# Minibinder variants against a halobacterial catechol 2,3-dioxygenase

The site on this catechol 2,3-dioxygenase from Halobacteria posed a problem of mixed chemistry: a few nonpolar side chains lay among many carboxylates and an arginine. A binder had to cover the nonpolar surface while leaving the charged groups either in water or beside a suitable partner. All structures and binding outcomes described here came from computation, not from measurement.

Target sequence: MTATINHVSVLARDLDDSVAFYRDLFDMEPVPTPNFEVPVQWMQCGDAQLHLFEREVDAPSYHHFGITVPDFEAVYRYAVETDCFANWDDSAPGALFELPDGVVQLYINDPAGNLVEVDHPDVTTLDDDLREQITNRSELTSQSGEAARATLNLRE

Starting minibinder, 63 residues: SVEEVFDEYLDAVLSSDATPEEIEEARELAERLRSKVESGKHTESEARIVIRVRERMFRKAHQ

Predicted structure:
Amino acid sequence: MTATINHVSVLARDLDDSVAFYRDLFDMEPVPTPNFEVPVQWMQCGDAQLHLFEREVDAPSYHHFGITVPDFEAVYRYAVETDCFANWDDSAPGALFELPDGVVQLYINDPAGNLVEVDHPDVTTLDDDLREQITNRSELTSQSGEAARATLNLRE
Amino acid sequence: SVEEVFDEYLDAVLSSDATPEEIEEARELAERLRSKVESGKHTESEARIVIRVRERMFRKAHQ
């Protein structure tokens, strides 16, 4: 028996704002949603779903989910224009990281403050000015041995 | 330079079938980014990336 992730659920502070964010930036479409005791909207995300629940609580600081996007640079542009880069650790070297396999991770906050990881499969395809903003994770922690062979499952 | 990238973007818009509204939006974007670079809100590198992405999106929309 093999389990499959079929959705992630994250809070929304204002459901309409969160729906617009995921629809406009990530092309996630709202889908028919059951009624719940709080406002809820289910969004289609590839073969899985993102579930948004409206609550008056703070978003978790480190829990996140990752998504692959067809136009990473467009998301970066959005993050610059709206200043939504995650700054979840004042001492952190930024929001852009390169993994051993050349995948690039961008961390941003959604309107509710949830941490979202946006992934791009190949650093060598990115604009040179953008590449200058990326911290290679080997600069932070050794990536020898098994770590050097790690690959992120991008489920494109 | 950042100004060369702004000029290339504006030239691309002006040499297309862009509407007067699209031309004005492009000028306003360039001015806004220039102001943010001057104030230190954005680096020149950030501004160049933003404009290159906007130009690519503009060209795709007019293809």
């Amino acid at each position: 028996m093999t389990a499959t992730i079929n959705h992630v659920s994250v809070l929304a502070r204002d459901l309409d704002d969160s729906v617009a964010f995921y629809r406009d930036l990530f092309d996630m479409e709202p889908v028919p949603t059951p009624n719940f005791e709080v406002p809820v909207q289910w969004m289609q995300c590839g073969d899985a779903q993102l579930h948004l629940f409206e609550r008056e609580v703070d978003a978790p600081s480190y829990h996140h989910f990752g998504i692959t996007v067809p136009d990473f640079e467009a998301v970066y542009r959005y993050a610059v224009e709206t200043d939504c880069f995650a700054n979840w650790d004042d001492s952190a070297p930024g929001a852009l990281f390169e993994l051993p396999d050349g995948v690039v991770q961008l961390y941003i906050n959604d309107p509710a403050g949830n941490l979202v990881e946006v992934d791009h499969p190949d650093v060598t395809t990115l604009d040179d000015d953008l590449r200058e903003q990326i911290t290679n994770r080997s600069e932070l922690t050794s990536q020898s041995g098994e770590a050097a062979r790690a690959t992120l499952n991008l489920r494109e | 330079s950042v100004e060369e990238v702004f000029d290339e973007y504006l030239d691309a818009v002006l040499s297309s079938d862009a509407t007067p509204e699209e031309i004005e939006e492009a000028r306003e974007l360039a001015e806004r980014l220039r102001s943010k670079v001057e104030s230190g809100k954005h680096t020149e590198s950030e501004a160049r990336i933003v404009i290159r992405v906007r130009e690519r999106m503009f060209r795709k929309a007019h293809q």

Each mutant was made from the best design up to that point, called the reference, and compared with it. Edits always refer to the binder, and target residues are identified as such.

Mutant 1. R52M replaced an arginine on helix 3 that formed salt bridges with target D127 and D129. The mutant came out far behind the starting design in the prediction. It could not be placed reliably on the target, probably because neutral methionine could not pair with the two carboxylates.

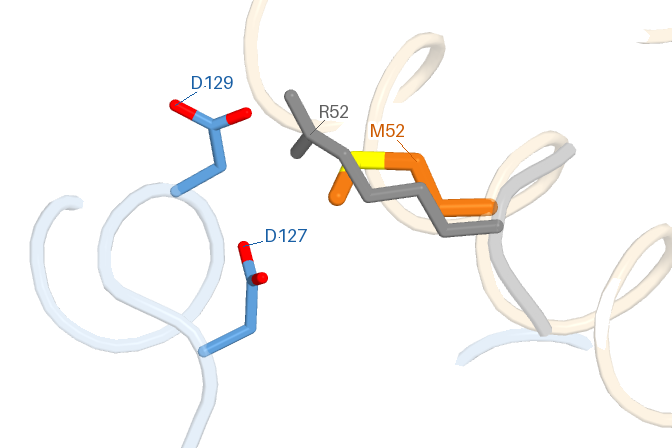
R52M beside target D127 and D129, with the old side chain in gray, the new one in orange and target residues in blue. Dashes in these pictures mark polar contacts in a single prediction; the description keeps to bonds found in a majority of the models.

Mutant 2. H42Y changed a histidine in the loop before helix 3 that rested against target V80. Predicted affinity fell sharply. No dependable binding mode emerged, which suggested that the longer tyrosine could not reproduce the fit or polar character of histidine.

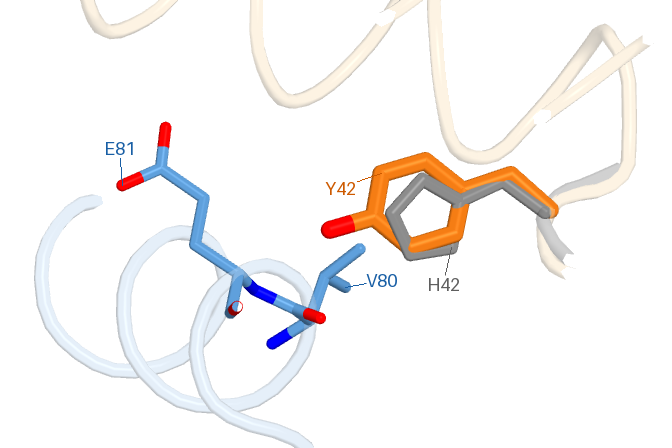
H42Y overlaid on the reference pose, near target V80 and E81.

Mutant 3. H42L put an aliphatic side chain at the same contact with target V80. This mutant ranked far worse, and its placement was uncertain. Leucine would ordinarily suit a neighboring valine, so nonpolar contact alone seemed insufficient here.

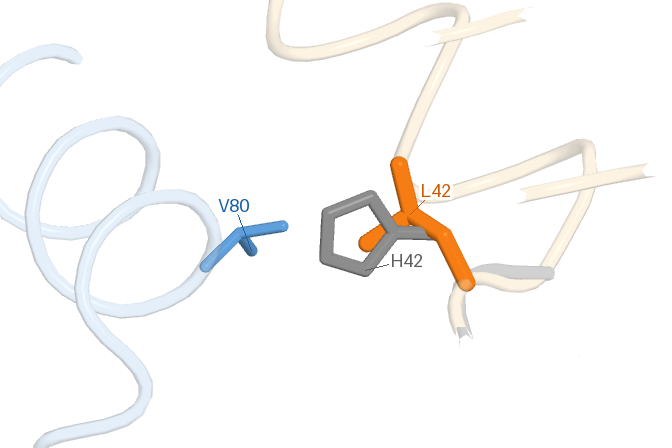
H42L overlaid on the reference pose, beside target V80.

Mutant 4. S45E and R48M altered two helix 3 residues that held target D129, the serine by a hydrogen bond and the arginine by a salt bridge. The pair was expected to reduce affinity greatly. No convincing complex was found. Adding a negative charge and removing a positive one beside an aspartate probably disfavored binding, although the two effects were not separated.

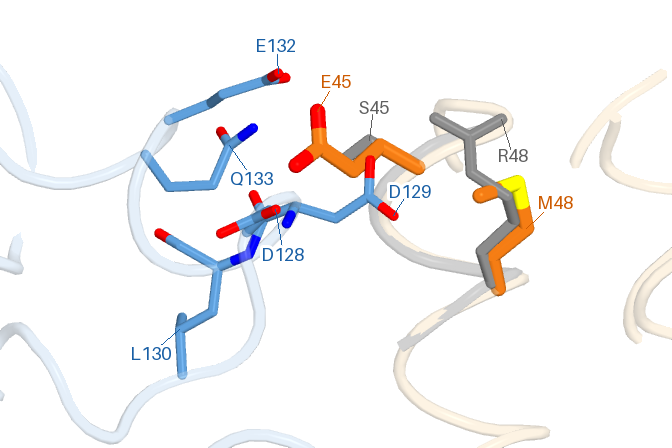
S45E and R48M on the reference pose, with target D129 and its neighbors.

Mutant 5. I49V removed one carbon from a helix 3 side chain nestled against target Y76, D129 and L130. The mutant was predicted to bind better and became the reference. Valine kept all three contacts, while binder V53 lost its contact with target A74. The smaller residue may have fitted more easily, but the contacts did not explain the gain.

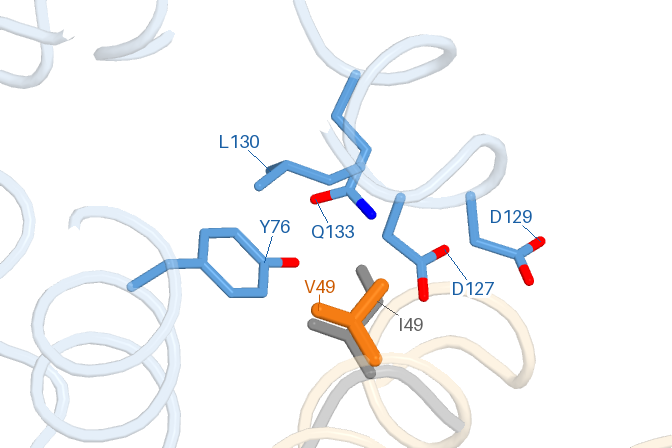
I49V among target Y76, D129 and L130.

Mutant 6. H42Y and V49Y placed tyrosines at the loop contact with target V80 and the helix contact with target Y76, D129 and L130. The result ranked far below the reference and had no well-defined pose. H42Y had already fared poorly alone, so any further cost of the bulk at position 49 could not be judged.

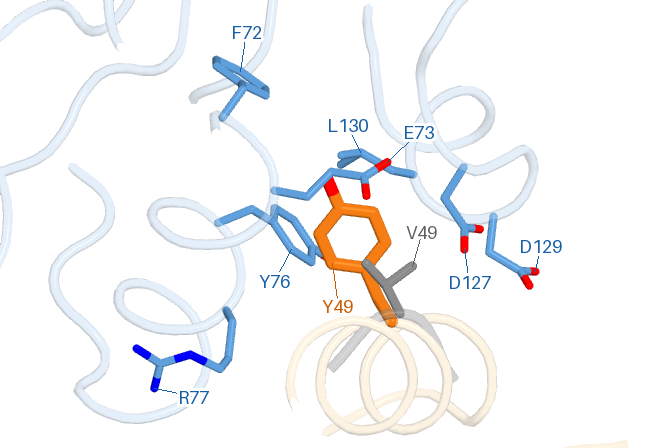
V49Y on the reference pose, with target Y76, D129, L130 and nearby residues.

Mutant 7. M57E exchanged a methionine late in helix 3 that only grazed target R77. Predicted affinity rose greatly, and the edit was carried forward with I49V. The glutamate formed a salt bridge with target R77. Although the site was mostly acidic, a negative charge apparently paid off where it could reach this basic residue.

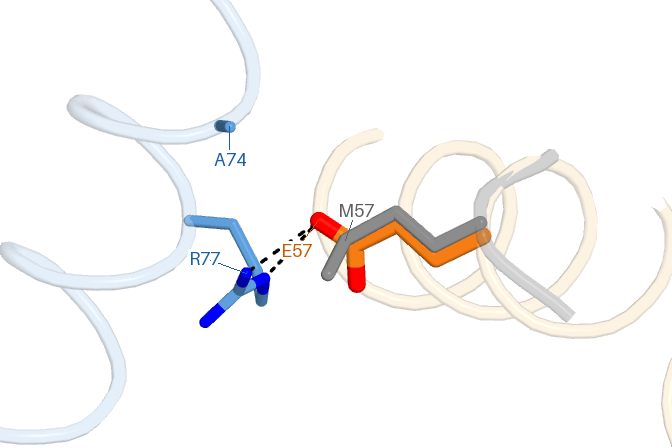
M57E beside target A74 and R77.

Mutant 8. R52Y substituted an aromatic ring for the arginine that bridged target D127 and D129. The mutant was predicted to bind much worse. Its position on the target was unresolved, and a hydroxyl group was presumably a poor substitute for a positive charge between two aspartates.

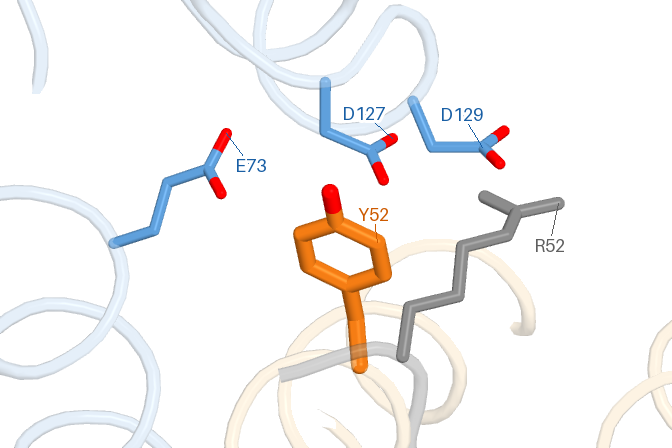
R52Y overlaid on the reference pose, near target D127 and D129.

Mutant 9. H42W enlarged the loop residue lying against target V80. It came out far behind in the prediction, with no trustworthy pose. Tryptophan, tyrosine and leucine had now all fared badly, suggesting that this position depended on the compact shape and hydrogen-bonding geometry of histidine.

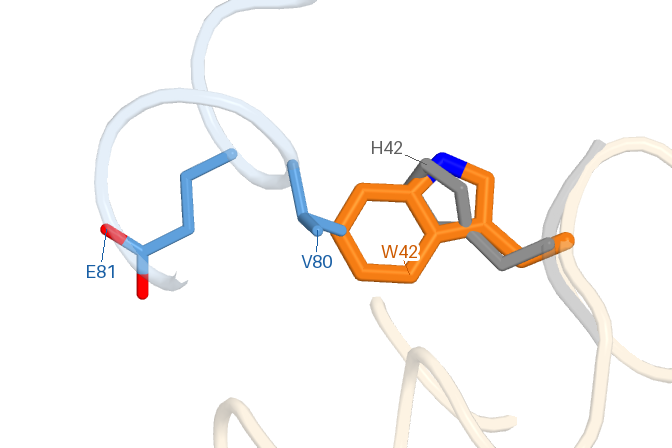
H42W on the reference pose, beside target V80 and E81.

Mutant 10. R52E reversed the charge of the residue paired with target D127 and D129. Predicted affinity fell steeply, and no reliable complex emerged. Repulsion may have contributed, but the neutral replacements had also ranked far worse, making loss of the salt bridges the likely common cause.

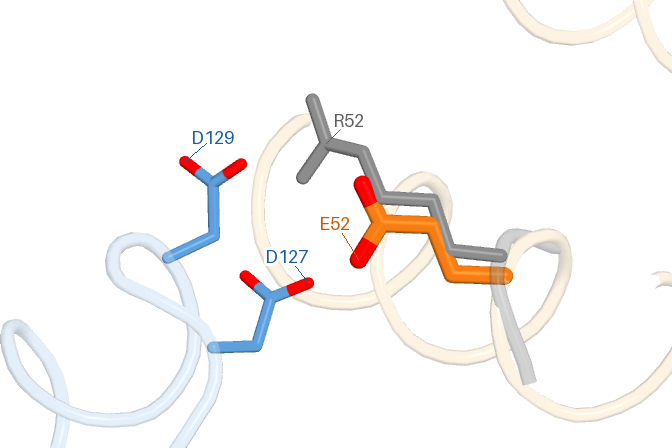
R52E on the reference pose, with target D127 and D129.

Mutant 11. V50K introduced a charge at a helix 3 valine that sat against target R77, V80 and E81. The edit was expected to reduce affinity substantially. The binder found no clear placement, perhaps because a long, charged side chain was hard to accommodate in a close contact beside target R77.

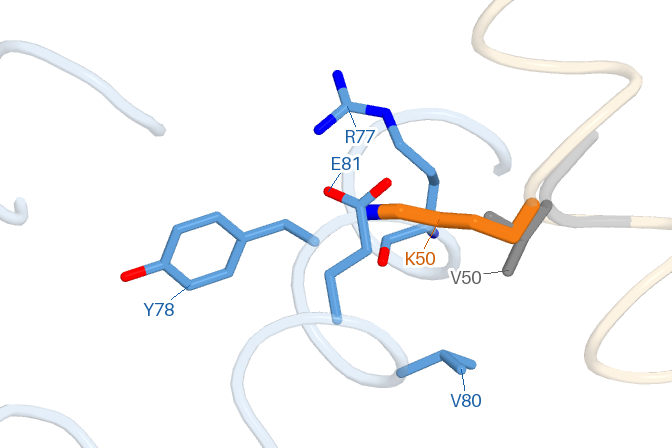
V50K on the reference pose, among target R77, Y78, V80 and E81.

Mutant 12. K41N changed a loop lysine paired with target D83, and R54M changed a helix 3 arginine that bridged to target E81 while lying against the like-charged target R77. The mutant ranked worse. N41 made no lasting contact, M54 kept only target R77, and binder V50 lost target E81. Elsewhere, binder K36 reached target E81 and D83, and binder H42 hydrogen-bonded to that aspartate. These gains apparently did not offset the two lost salt bridges, though neither edit was tested alone.

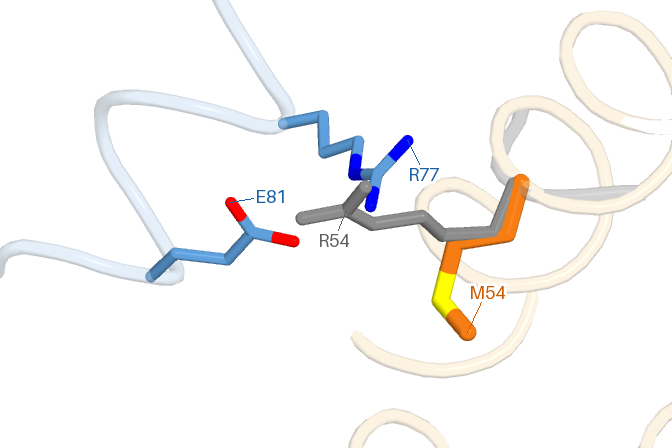
R54M beside target R77 and E81.

Mutant 13. L29I and L33M changed two leucines on helix 2, the first just brushing target E81 and the second making no consistent target contact. The mutant came out ahead in the prediction, and both edits joined the reference. I29 remained marginal, whereas M33 reached target V80. The longer methionine may have extended the nonpolar interface, but the gain could be assigned only to the pair.

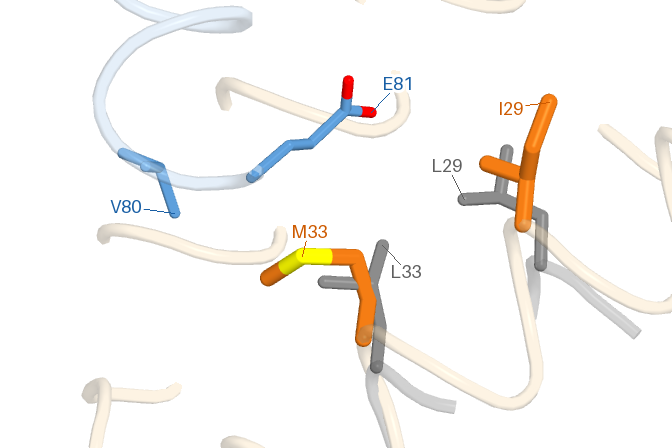
L29I and L33M near target V80 and E81.

Mutant 14. R56N shortened a helix 3 residue that made salt bridges with target D71 and E73. Much weaker binding was predicted, and the pose was uncertain. Asparagine probably lacked both the reach and the charge to engage this acidic pair.

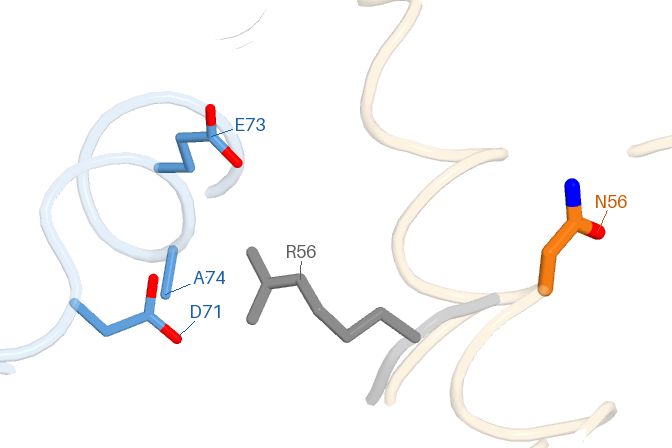
R56N on the reference pose, with target D71, E73 and A74.

Mutant 15. R54F replaced the arginine that lay against target R77 and paired with target E81. The mutant ranked far worse. Phenylalanine touched both residues but could not form the salt bridge, and target E81 lost its contact with binder V50 while pairing with binder R32. As in mutant 12, the original ion pair seemed to be worth more than relief from the neighboring positive charge.

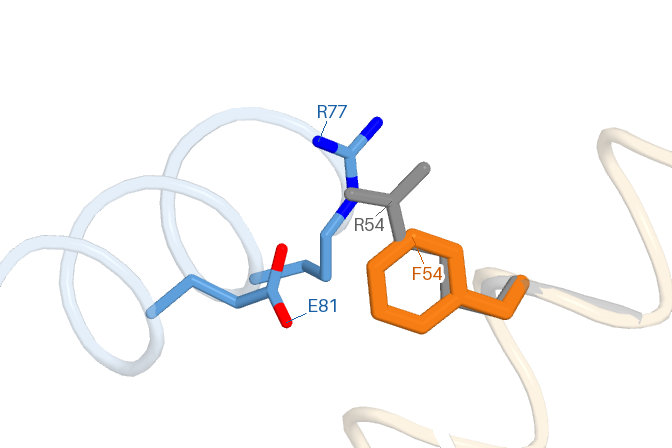
R54F beside target R77 and E81.

Mutant 16. R48N removed an arginine paired with target D129, and V49W enlarged the valine against target Y76, D129 and L130. Predicted affinity dropped far below that of the reference. No credible binding mode remained, which could have reflected the lost charge, crowding by tryptophan, or both.

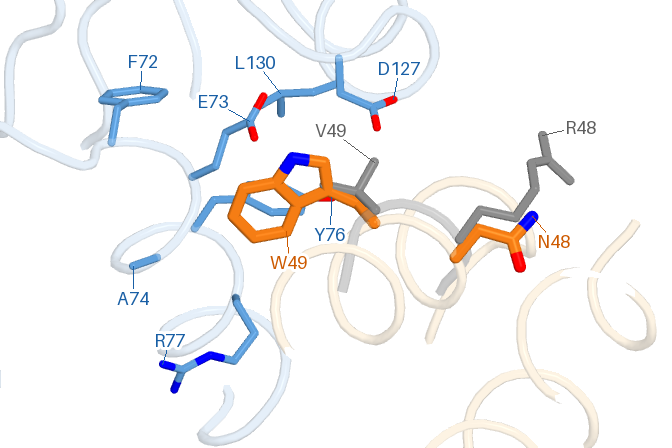
R48N and V49W on the reference pose, with target Y76, D127, L130 and nearby residues.

Mutant 17. V53E put a carboxylate on helix 3 where valine had touched target E73 and R77. It came out far behind in the prediction. The binder adopted a different pose, in which E53 formed a salt bridge with target R55 and touched target V57. Repulsion from target E73, or the cost of burying a charge, may have disfavored the original arrangement.

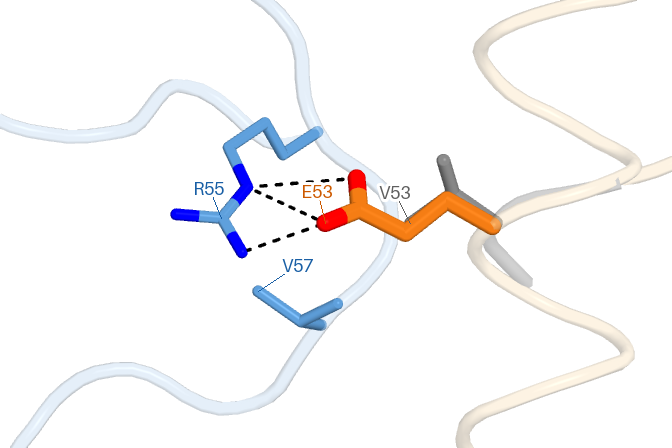
V53E near target R55 and V57, with the old binder laid onto the new pose.

Mutant 18. K41R changed the loop lysine that now rested on target D83, and V50L lengthened the valine against target R77, V80 and E81. The mutant was predicted to bind far worse and could not be positioned with confidence. Both edits preserved chemical class, so shape was the likely problem. A tight space at position 50 would agree with V50K, but K41R could also have contributed.

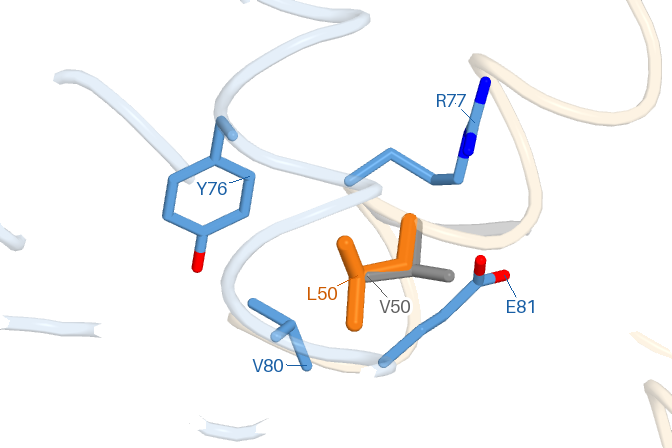
V50L on the reference pose, among target Y76, R77, V80 and E81.

The best design overall was mutant 13, which carried L29I, L33M, I49V and M57E. It ranked far better than the starting design, and its interface was predicted with confidence.

Final sequence: SVEEVFDEYLDAVLSSDATPEEIEEAREIAERMRSKVESGKHTESEARVVIRVREREFRKAHQ

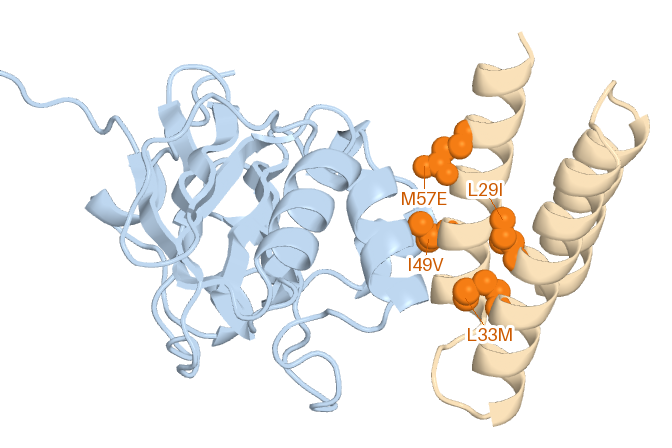
The final complex, with the target in pale blue, the binder in pale orange and side chains that differ from the start as orange spheres.

For this target, the predictions favored a helix with small nonpolar residues at its center and matched charges around them. Binder V49, V50 and V53 covered the surface around target Y76, R77, V80 and L130. Valine was preferred to isoleucine at position 49, and every mutant that put a larger or charged residue at one of these three positions ranked far worse, although several carried a second edit.

Around that center, the predictions favored arginine at binder position 52 for target D127 and D129, at 56 for target D71 and E73, and at 54 for target E81, along with glutamate at 57 for target R77. Binder S45 and R48 held target D129, though neither was changed alone. Histidine was preferred at position 42, where in the final model it lay against target V80 and hydrogen-bonded to that residue's backbone and to target D83. Binder M33, K36 and K41 completed this edge. The changes to avoid, according to the predictions, were removing the paired arginines, trading H42 for a more hydrophobic residue, and adding bulk or charge at the central valines.